Client: Which surface of the target does this nanobody cover? The target is a fluoroacetyl-CoA-specific thioesterase-like domain-containing protein from Thermofilaceae, possibly just one domain of it.

Target sequence: MSQGETFSRLYTVSREHIAKHVSLEGTGILSTPSMIAFMEEASRIFLDGKLPESQTTVGVHIDVYHVAPALLGSQVEIRGRVLRDTGKRVVLWLEAWCGETLIGYAVHERAVIDKKEYASRIISMIATKMGG

Starting nanobody: QVKLQESGGGLVQPGGSLRLSCASSVPVRDLPLNGWYRQAPGKQRELVAGIAKSGFTFYADSVKGRFTISRDDAKNTVFLQMNSLTTEDTAVYYCNADYLARRGIGEYWGQGTQVTVSS

Computed backbone of the complex, before any changes:
Amino acid sequence: MSQGETFSRLYTVSREHIAKHVSLEGTGILSTPSMIAFMEEASRIFLDGKLPESQTTVGVHIDVYHVAPALLGSQVEIRGRVLRDTGKRVVLWLEAWCGETLIGYAVHERAVIDKKEYASRIISMIATKMGG
Amino acid sequence: QVKLQESGGGLVQPGGSLRLSCASSVPVRDLPLNGWYRQAPGKQRELVAGIAKSGFTFYADSVKGRFTISRDDAKNTVFLQMNSLTTEDTAVYYCNADYLARRGIGEYWGQGTQVTVSS
């Protein structure tokens, strides 16, 4: 049971993370999808440390607001708090911070999965799609 | 400062219903996350239900299907409808809100309202 637990993880905004359609030459701002990817990865890594090696989590819901820019080269801290943990489902509160500026926040739900069982389902999906 | 005030607690028989209200001093539509928590004697405070700004809701397994969290923006109030109550639901119920501040996110709590389920 990890309910109420907190965690954090630091990310650097790199060229692969910028919103190209609004970026100027030699600069850029963190894209919304990349902020979400930081949030998901931070959550997964934290939960993996709480789970047996046979298990991990997959995202099933995210309710996110991206409320301020973060520049290329900036560090973004993802801060998380476990709101609910049933053993099967985890609901997280997430914030993204660049220094003292809140750049985003989210309510995020993840499902606990067995790695081998999940991989078998994906292989079966691929075989069906390629056979059809 | 966000101020939260619970009401609607009381004594009820098993199988009965109660509706808790949480009045907010700020527009509830501006609060990113509202929740109801409960604390039974000798136990840790636990989440019962939450509602995000978007309307996304989540519940403790022990109350899912019996309790419903909702929000009325016009009344600046968050509700918890509690049906099919059992003695295991006896606790002090607290409403909670996360509020975005310049230097971080604050948590705000009401003073609590007692719910007692007893025959």

Consultant: It covers a face built mostly of strands, where the target's Leu83, Val91, Trp93, Tyr105 and Val107 offer hydrophobic surface among charged residues such as Asp63, Arg81, Arg84 and Glu95. All three CDR loops make contact. Every structure and every effect on binding here is computed, not measured. Numbering runs sequentially along each chain, without an antibody scheme.

Client: The first candidate is G104L, in CDR3, where the glycine only grazes the target's Trp97. Does the nanobody bind better with it?

Consultant: No, it is predicted to bind about the same, so the starting sequence remains the working design. The leucine finds no lasting contact, so its hydrophobic bulk probably goes unused.

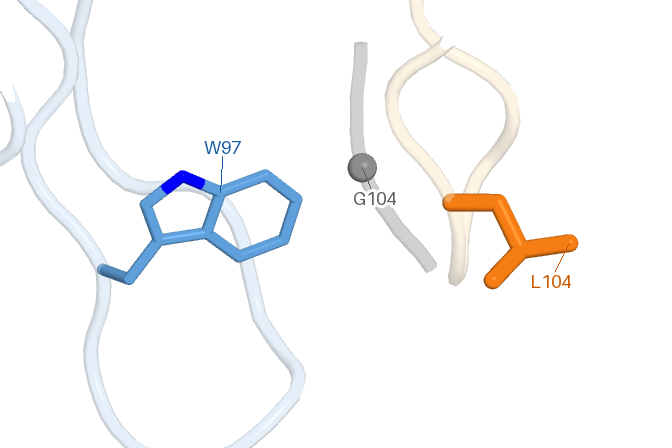
G104L beside the target's Trp97, with the old residue in gray, the new one in orange and target residues in blue. The close-ups each come from a single predicted structure, whose polar contacts are dashed; the description keeps to bonds found in a majority of the models.

Client: Nearby, the binder's Arg102 has no stable contact with the target. Is it correct to say that R102M outperforms the working design?

Consultant: Predicted performance is on par, and the edit is dropped. Methionine just brushes the target's Glu100, while the binder's Tyr59 loses its backbone hydrogen bond to the target's Arg84. The arginine's charge appears to contribute little.

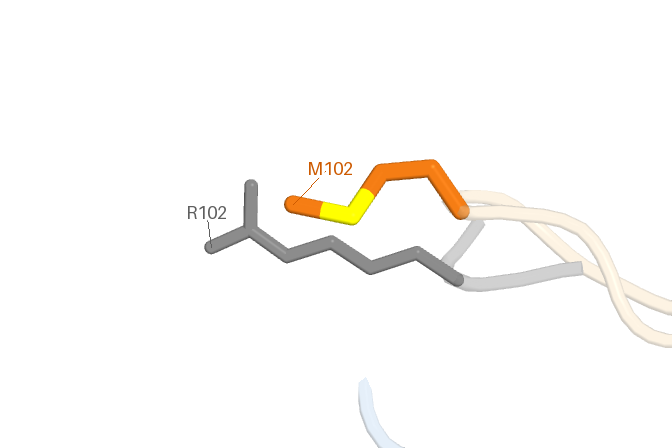
R102M, with no target residue near enough to be drawn.

Client: In CDR2, Phe56 rests against the target's His61 and Val107. Would F56Q likely compromise the hold?

Consultant: Yes, the modelled hold is weaker, so phenylalanine stays. The variant has no reliable pose from which to read contacts, but a flexible, polar glutamine is plausibly a poor substitute for a flat ring on those side chains.

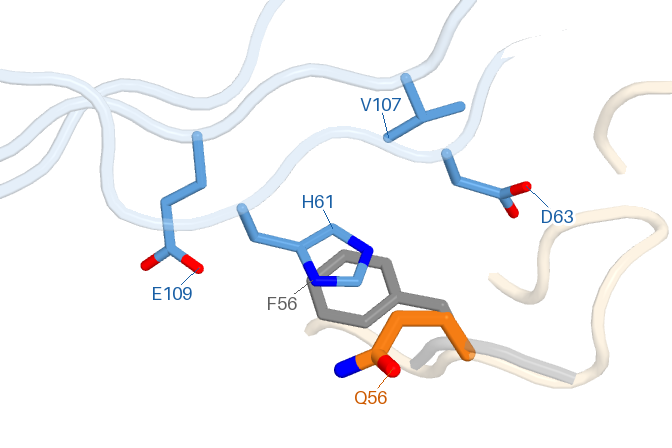
F56Q laid onto the earlier design's pose, with the target's His61, Asp63, Val107 and Glu109.

Client: F56G removes that same ring, and comes with I105E in CDR3, where isoleucine lies against the target's Trp93 and Glu95. Is this a stronger or a weaker candidate?

Consultant: Weaker, the prediction suggests, and its placement is uncertain. Glycine gives up the ring's packing, and glutamate could be repelled by the target's Glu95. Either edit might be responsible, and neither is kept.

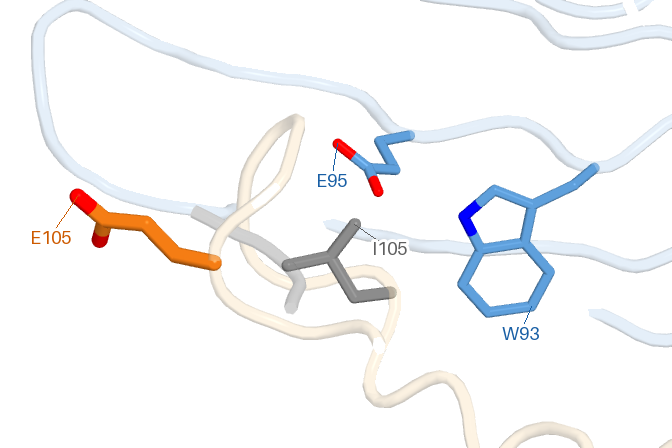
I105E laid onto the earlier design's pose, with the target's Trp93 and Glu95.

Client: Phe58 in CDR2 covers the target's Leu83, Val91 and Val107. Does the nanobody bind better with F58V, together with R102Y at the unengaged CDR3 arginine?

Consultant: No, predicted binding is worse, with no dependable pose, and both are discarded. Valine may be too short to span that hydrophobic patch, although the tyrosine's effect cannot be separated out.

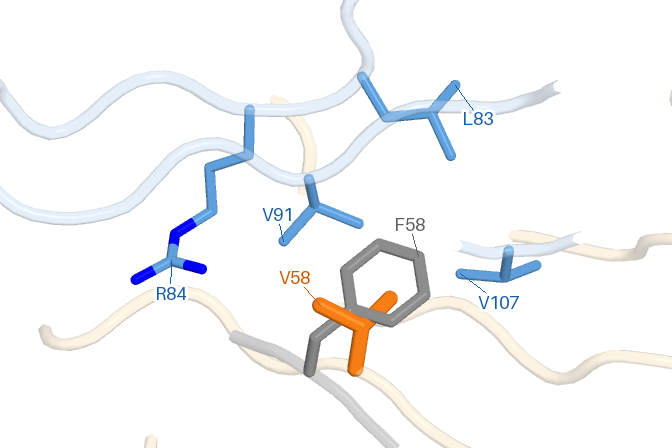
F58V with the target's Leu83, Arg84, Val91 and Val107.

Client: Leu33 in CDR1 sits against the target's Leu83 and Trp93. Is it correct that L33F outperforms the working design?

Consultant: Incorrect; it is predicted to underperform, so leucine stays. No clear binding arrangement emerges. Both side chains are hydrophobic, which points to shape: a larger, rigid ring may not fit the space that leucine occupies.

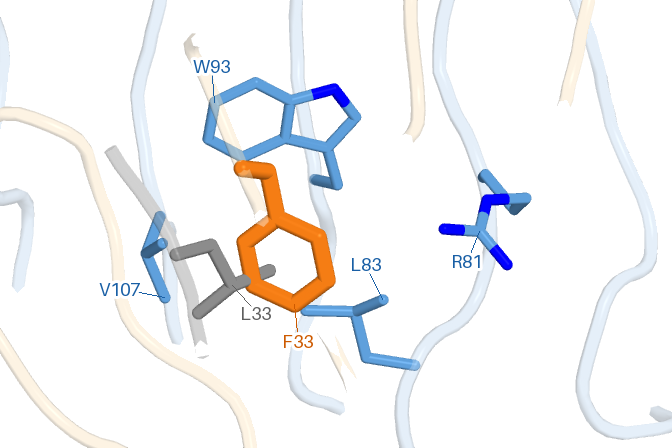
L33F with the target's Arg81, Leu83, Trp93 and Val107.

Client: Back at the binder's Phe56, on the target's His61 and Val107, would F56W compromise the hold?

Consultant: Unlikely; the computed hold stays about the same, and the edit is not adopted. Tryptophan hydrogen-bonds to the target's His61 and lies against both it and Glu109. The pose shifts, letting the binder's Tyr37 and Asn96 hydrogen-bond to the target's Arg84, while the binder's Pro32, Leu33 and Phe58 lose their packing on Tyr105, Trp93 and Leu83, respectively. The gains and losses may simply cancel.

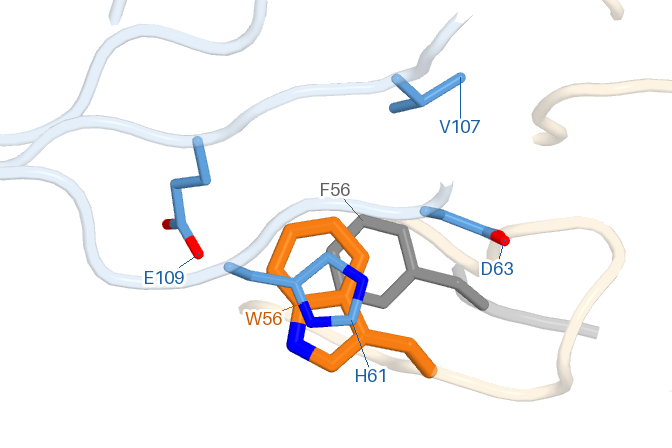
F56W with the target's His61, Asp63, Val107 and Glu109.

Client: F58L replaces the binder's ring over the target's Leu83, Val91 and Val107 with leucine. Stronger or weaker?

Consultant: Weaker, by the prediction, and it is set aside. There is no trustworthy pose, but this lone edit suggests that hydrophobicity is not enough here. The patch probably needs the breadth of the ring.

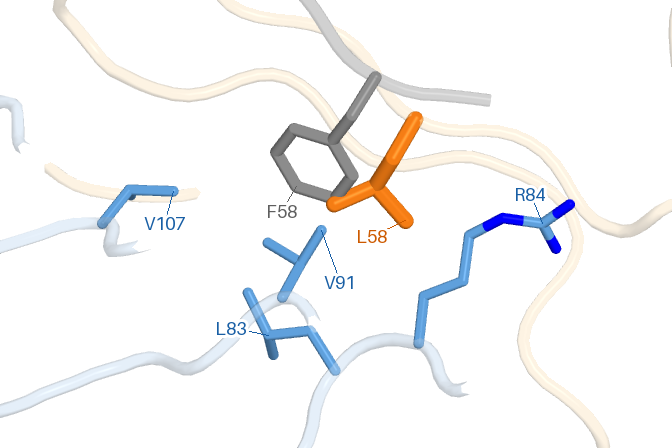
F58L with the target's Leu83, Arg84, Val91 and Val107.

Client: Pro32 in CDR1 touches the target's Trp93 and Tyr105, and the binder's Ile105 touches Trp93 and Glu95. Does the nanobody bind better with P32F and I105W?

Consultant: No, it is expected to bind worse, and neither edit carries forward. Its position on the target is unresolved. Two bulkier residues might crowd the target's Trp93, though either alone could be the problem.

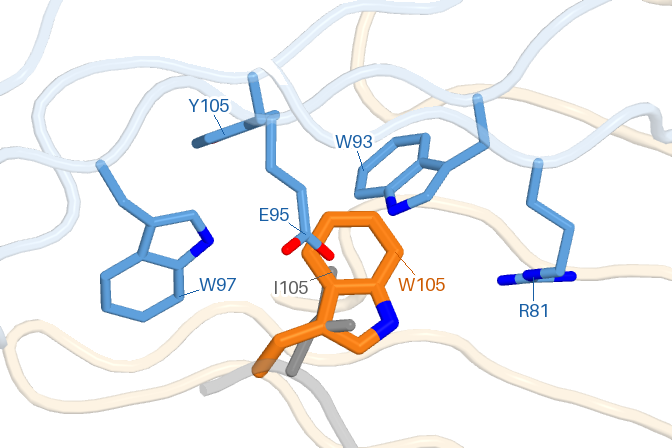
I105W laid onto the earlier design's pose, with the target's Arg81, Trp93, Glu95, Trp97 and Tyr105.

Client: F56I puts a branched hydrophobic residue where the binder's ring meets the target's His61 and Val107. Is it fair to say it outperforms the working design?

Consultant: No, it underperforms in the prediction and has no settled pose, so Phe56 remains. With glutamine also worse and tryptophan on par, a flat aromatic face seems to be what this spot rewards.

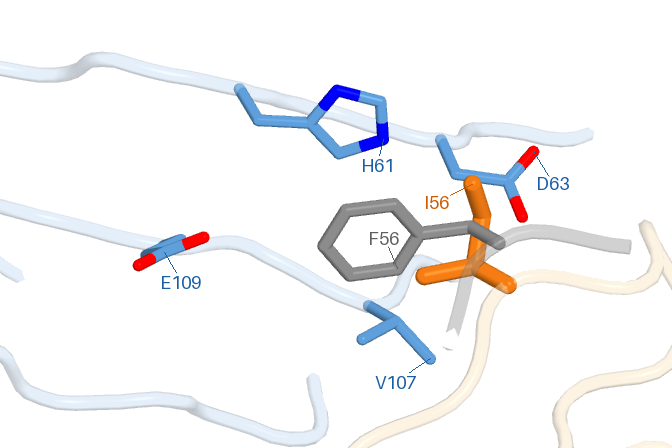
F56I with the target's His61, Asp63, Val107 and Glu109.

Client: Would R102K, at the CDR3 arginine with no steady partner, compromise the hold?

Consultant: Unlikely; the modelled hold is much the same, and arginine stays. Lysine only skims the target's Trp97 and Glu100. As with methionine, the position seems too peripheral to matter much.

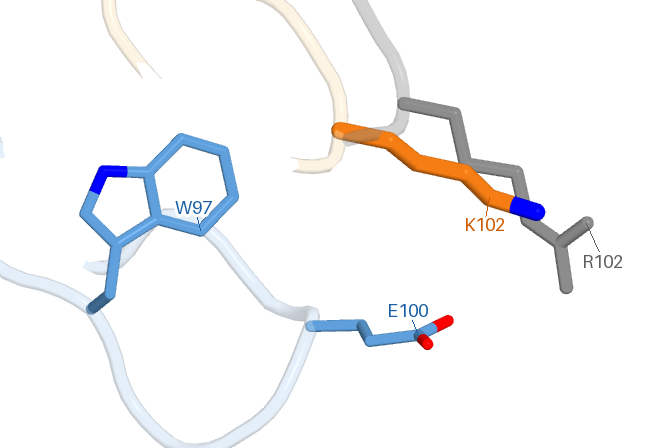
R102K with the target's Trp97 and Glu100, the old binder laid onto the new pose.

Client: P32A changes the CDR1 proline that touches the target's Trp93 and Tyr105. Is that a stronger or a weaker candidate?

Consultant: Far stronger, according to the prediction, and it becomes the working design. Alanine touches the same two aromatic residues, so its contacts do not explain the gain. Perhaps removing proline's ring, which restricts the backbone, lets the loop settle more comfortably.

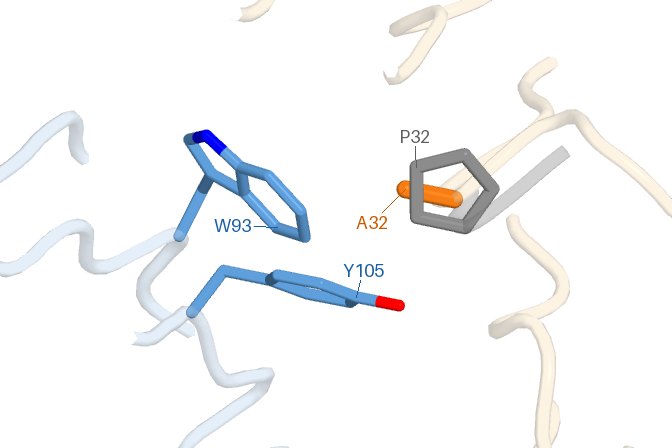
P32A with the target's Trp93 and Tyr105.

Client: With Ala32 in place, does the nanobody bind better with L100E? That CDR3 leucine leans on the target's Tyr105.

Consultant: Yes, predicted binding is better, and the edit joins the working design. The binder's new Glu100 keeps that contact and also reaches the target's Val67 and Leu102. The binder's Arg103 gains a backbone-to-backbone hydrogen bond with Leu102, while framework Leu47 loses contact with the target's Arg84. No salt bridge appears for the glutamate, so the benefit may come from its packing and a better-seated loop.

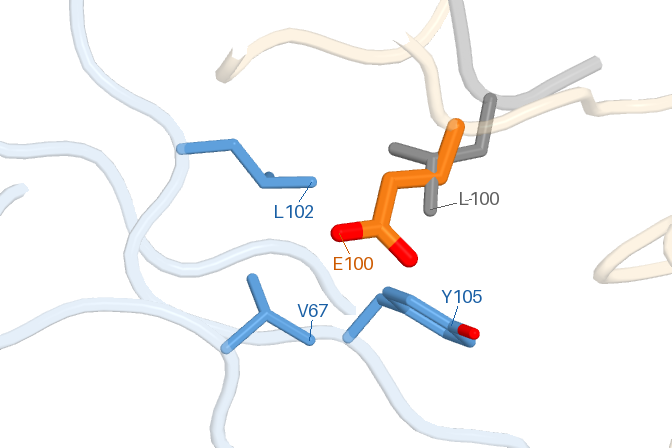
L100E with the target's Val67, Leu102 and Tyr105.

Client: The binder's Phe58 now lies against the target's Leu83, Arg84 and Val91. Is it correct that F58L outperforms this updated working design?

Consultant: Incorrect; it is predicted to underperform by a wide margin, without a reliable pose. Phenylalanine stays. Leucine falls short in both backgrounds, which strengthens the inference that this patch needs the ring.

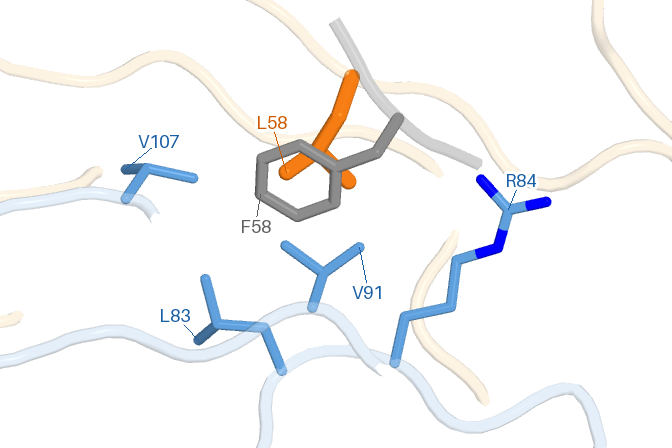
F58L with the target's Leu83, Arg84, Val91 and Val107.

Client: Ser54 in CDR2 hydrogen-bonds to the target's Asp63. Arg103 in CDR3 touches the target's Thr101 and makes that backbone bond with Leu102. Would S54G with R103H compromise the hold?

Consultant: Yes, the predicted hold is far weaker, with no clear placement, and both edits are dropped. Glycine has no hydroxyl to offer Asp63 and may loosen the loop. Histidine could in principle keep a backbone bond but might reshape CDR3. Their effects cannot be told apart.

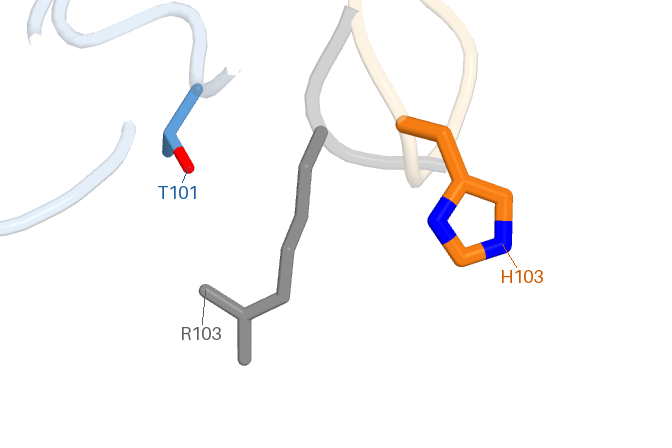
R103H laid onto the earlier design's pose, with the target's Thr101.

Client: The binder's Phe56 still meets the target's His61 and Val107, and its Ile105 now nestles among the target's Trp93, Glu95, Trp97, Leu102 and Tyr105. Is F56Y with I105F stronger or weaker?

Consultant: Far weaker in the prediction, so neither is kept. Tyrosine preserves the packing and adds a hydrogen bond to the target's Glu109, while Phe105 keeps the old partners except Trp97. The binder's Glu100 loses the target's Val67 and Tyr105, although its Leu47 regains Arg84. A ring at position 105 may displace CDR3, but the tyrosine could also be at fault. An added hydrogen bond does not guarantee a better interface.

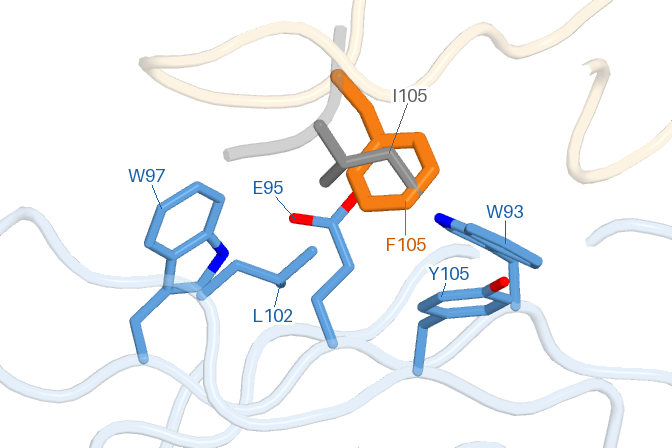
I105F with the target's Trp93, Glu95, Trp97, Leu102 and Tyr105.

Client: Ala52 in CDR2 touches the target's Val107. Asp98 in CDR3 forms a salt bridge with the target's Arg81, touches Trp93 and sits near the like-charged Glu95. Does the nanobody bind better with A52S and D98F?

Consultant: Yes, it is predicted to bind better, and both edits are kept. Serine stays against Val107 and adds a hydrogen bond to the target's Asp63. Phenylalanine lies against Trp93, giving up the salt bridge but removing the negative charge beside Glu95. Elsewhere, the binder's Leu47 gains a backbone hydrogen bond to the target's Gln3, and its Phe56 reaches Glu109. New hydrogen bonds, aromatic packing and reduced repulsion could all help, so neither edit gets sole credit.

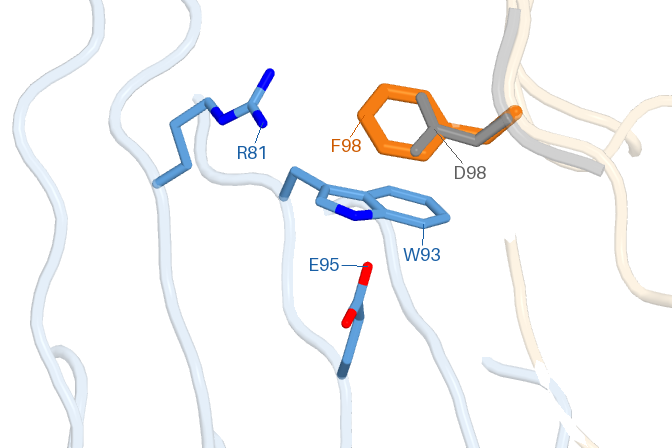
D98F with the target's Arg81, Trp93 and Glu95.

Client: Which design is best overall?

Consultant: The one carrying P32A, A52S, D98F and L100E. It is predicted to bind far better than the starting nanobody, and its interface is modelled with confidence.

Final sequence: QVKLQESGGGLVQPGGSLRLSCASSVPVRDLALNGWYRQAPGKQRELVAGISKSGFTFYADSVKGRFTISRDDAKNTVFLQMNSLTTEDTAVYYCNAFYEARRGIGEYWGQGTQVTVSS

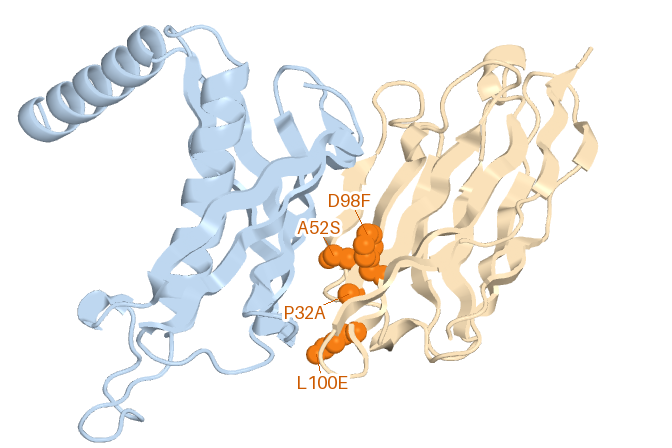
The whole final complex, with the target in pale blue, the binder in pale orange and the side chains that differ from the start as orange spheres.

Client: So what does this target want from a binder?

Consultant: In CDR2, the predictions favor phenylalanine at 58, over the target's Leu83 and Val91, and at 56, over His61 and Val107, where tryptophan is also tolerated. The best design has serines at 52 and 54 bonding to the target's Asp63, though neither is assessed alone. In CDR1, the preference is for a small alanine at 32, by the target's Tyr105, and leucine at 33, against Leu83 and Trp93.

The favored CDR3 has Phe98 on the target's Trp93, Glu100 reaching the target's Val67, Leu102 and Tyr105, and Ile105 among the target's aromatic residues. Its Arg103 bonds to the backbone of the target's Leu102, and its Glu107 pairs with the target's Arg81.

The predictions argue against non-aromatic replacements at binder positions 56 and 58, and against phenylalanine at 33. Bulk at 32, tyrosine at 56, glycine at 54, histidine at 103, and an acid or aromatic ring at 105 are suspect too, but only from paired edits. The single edits at 102 and 104, which hardly reach the target, offer no predicted gain.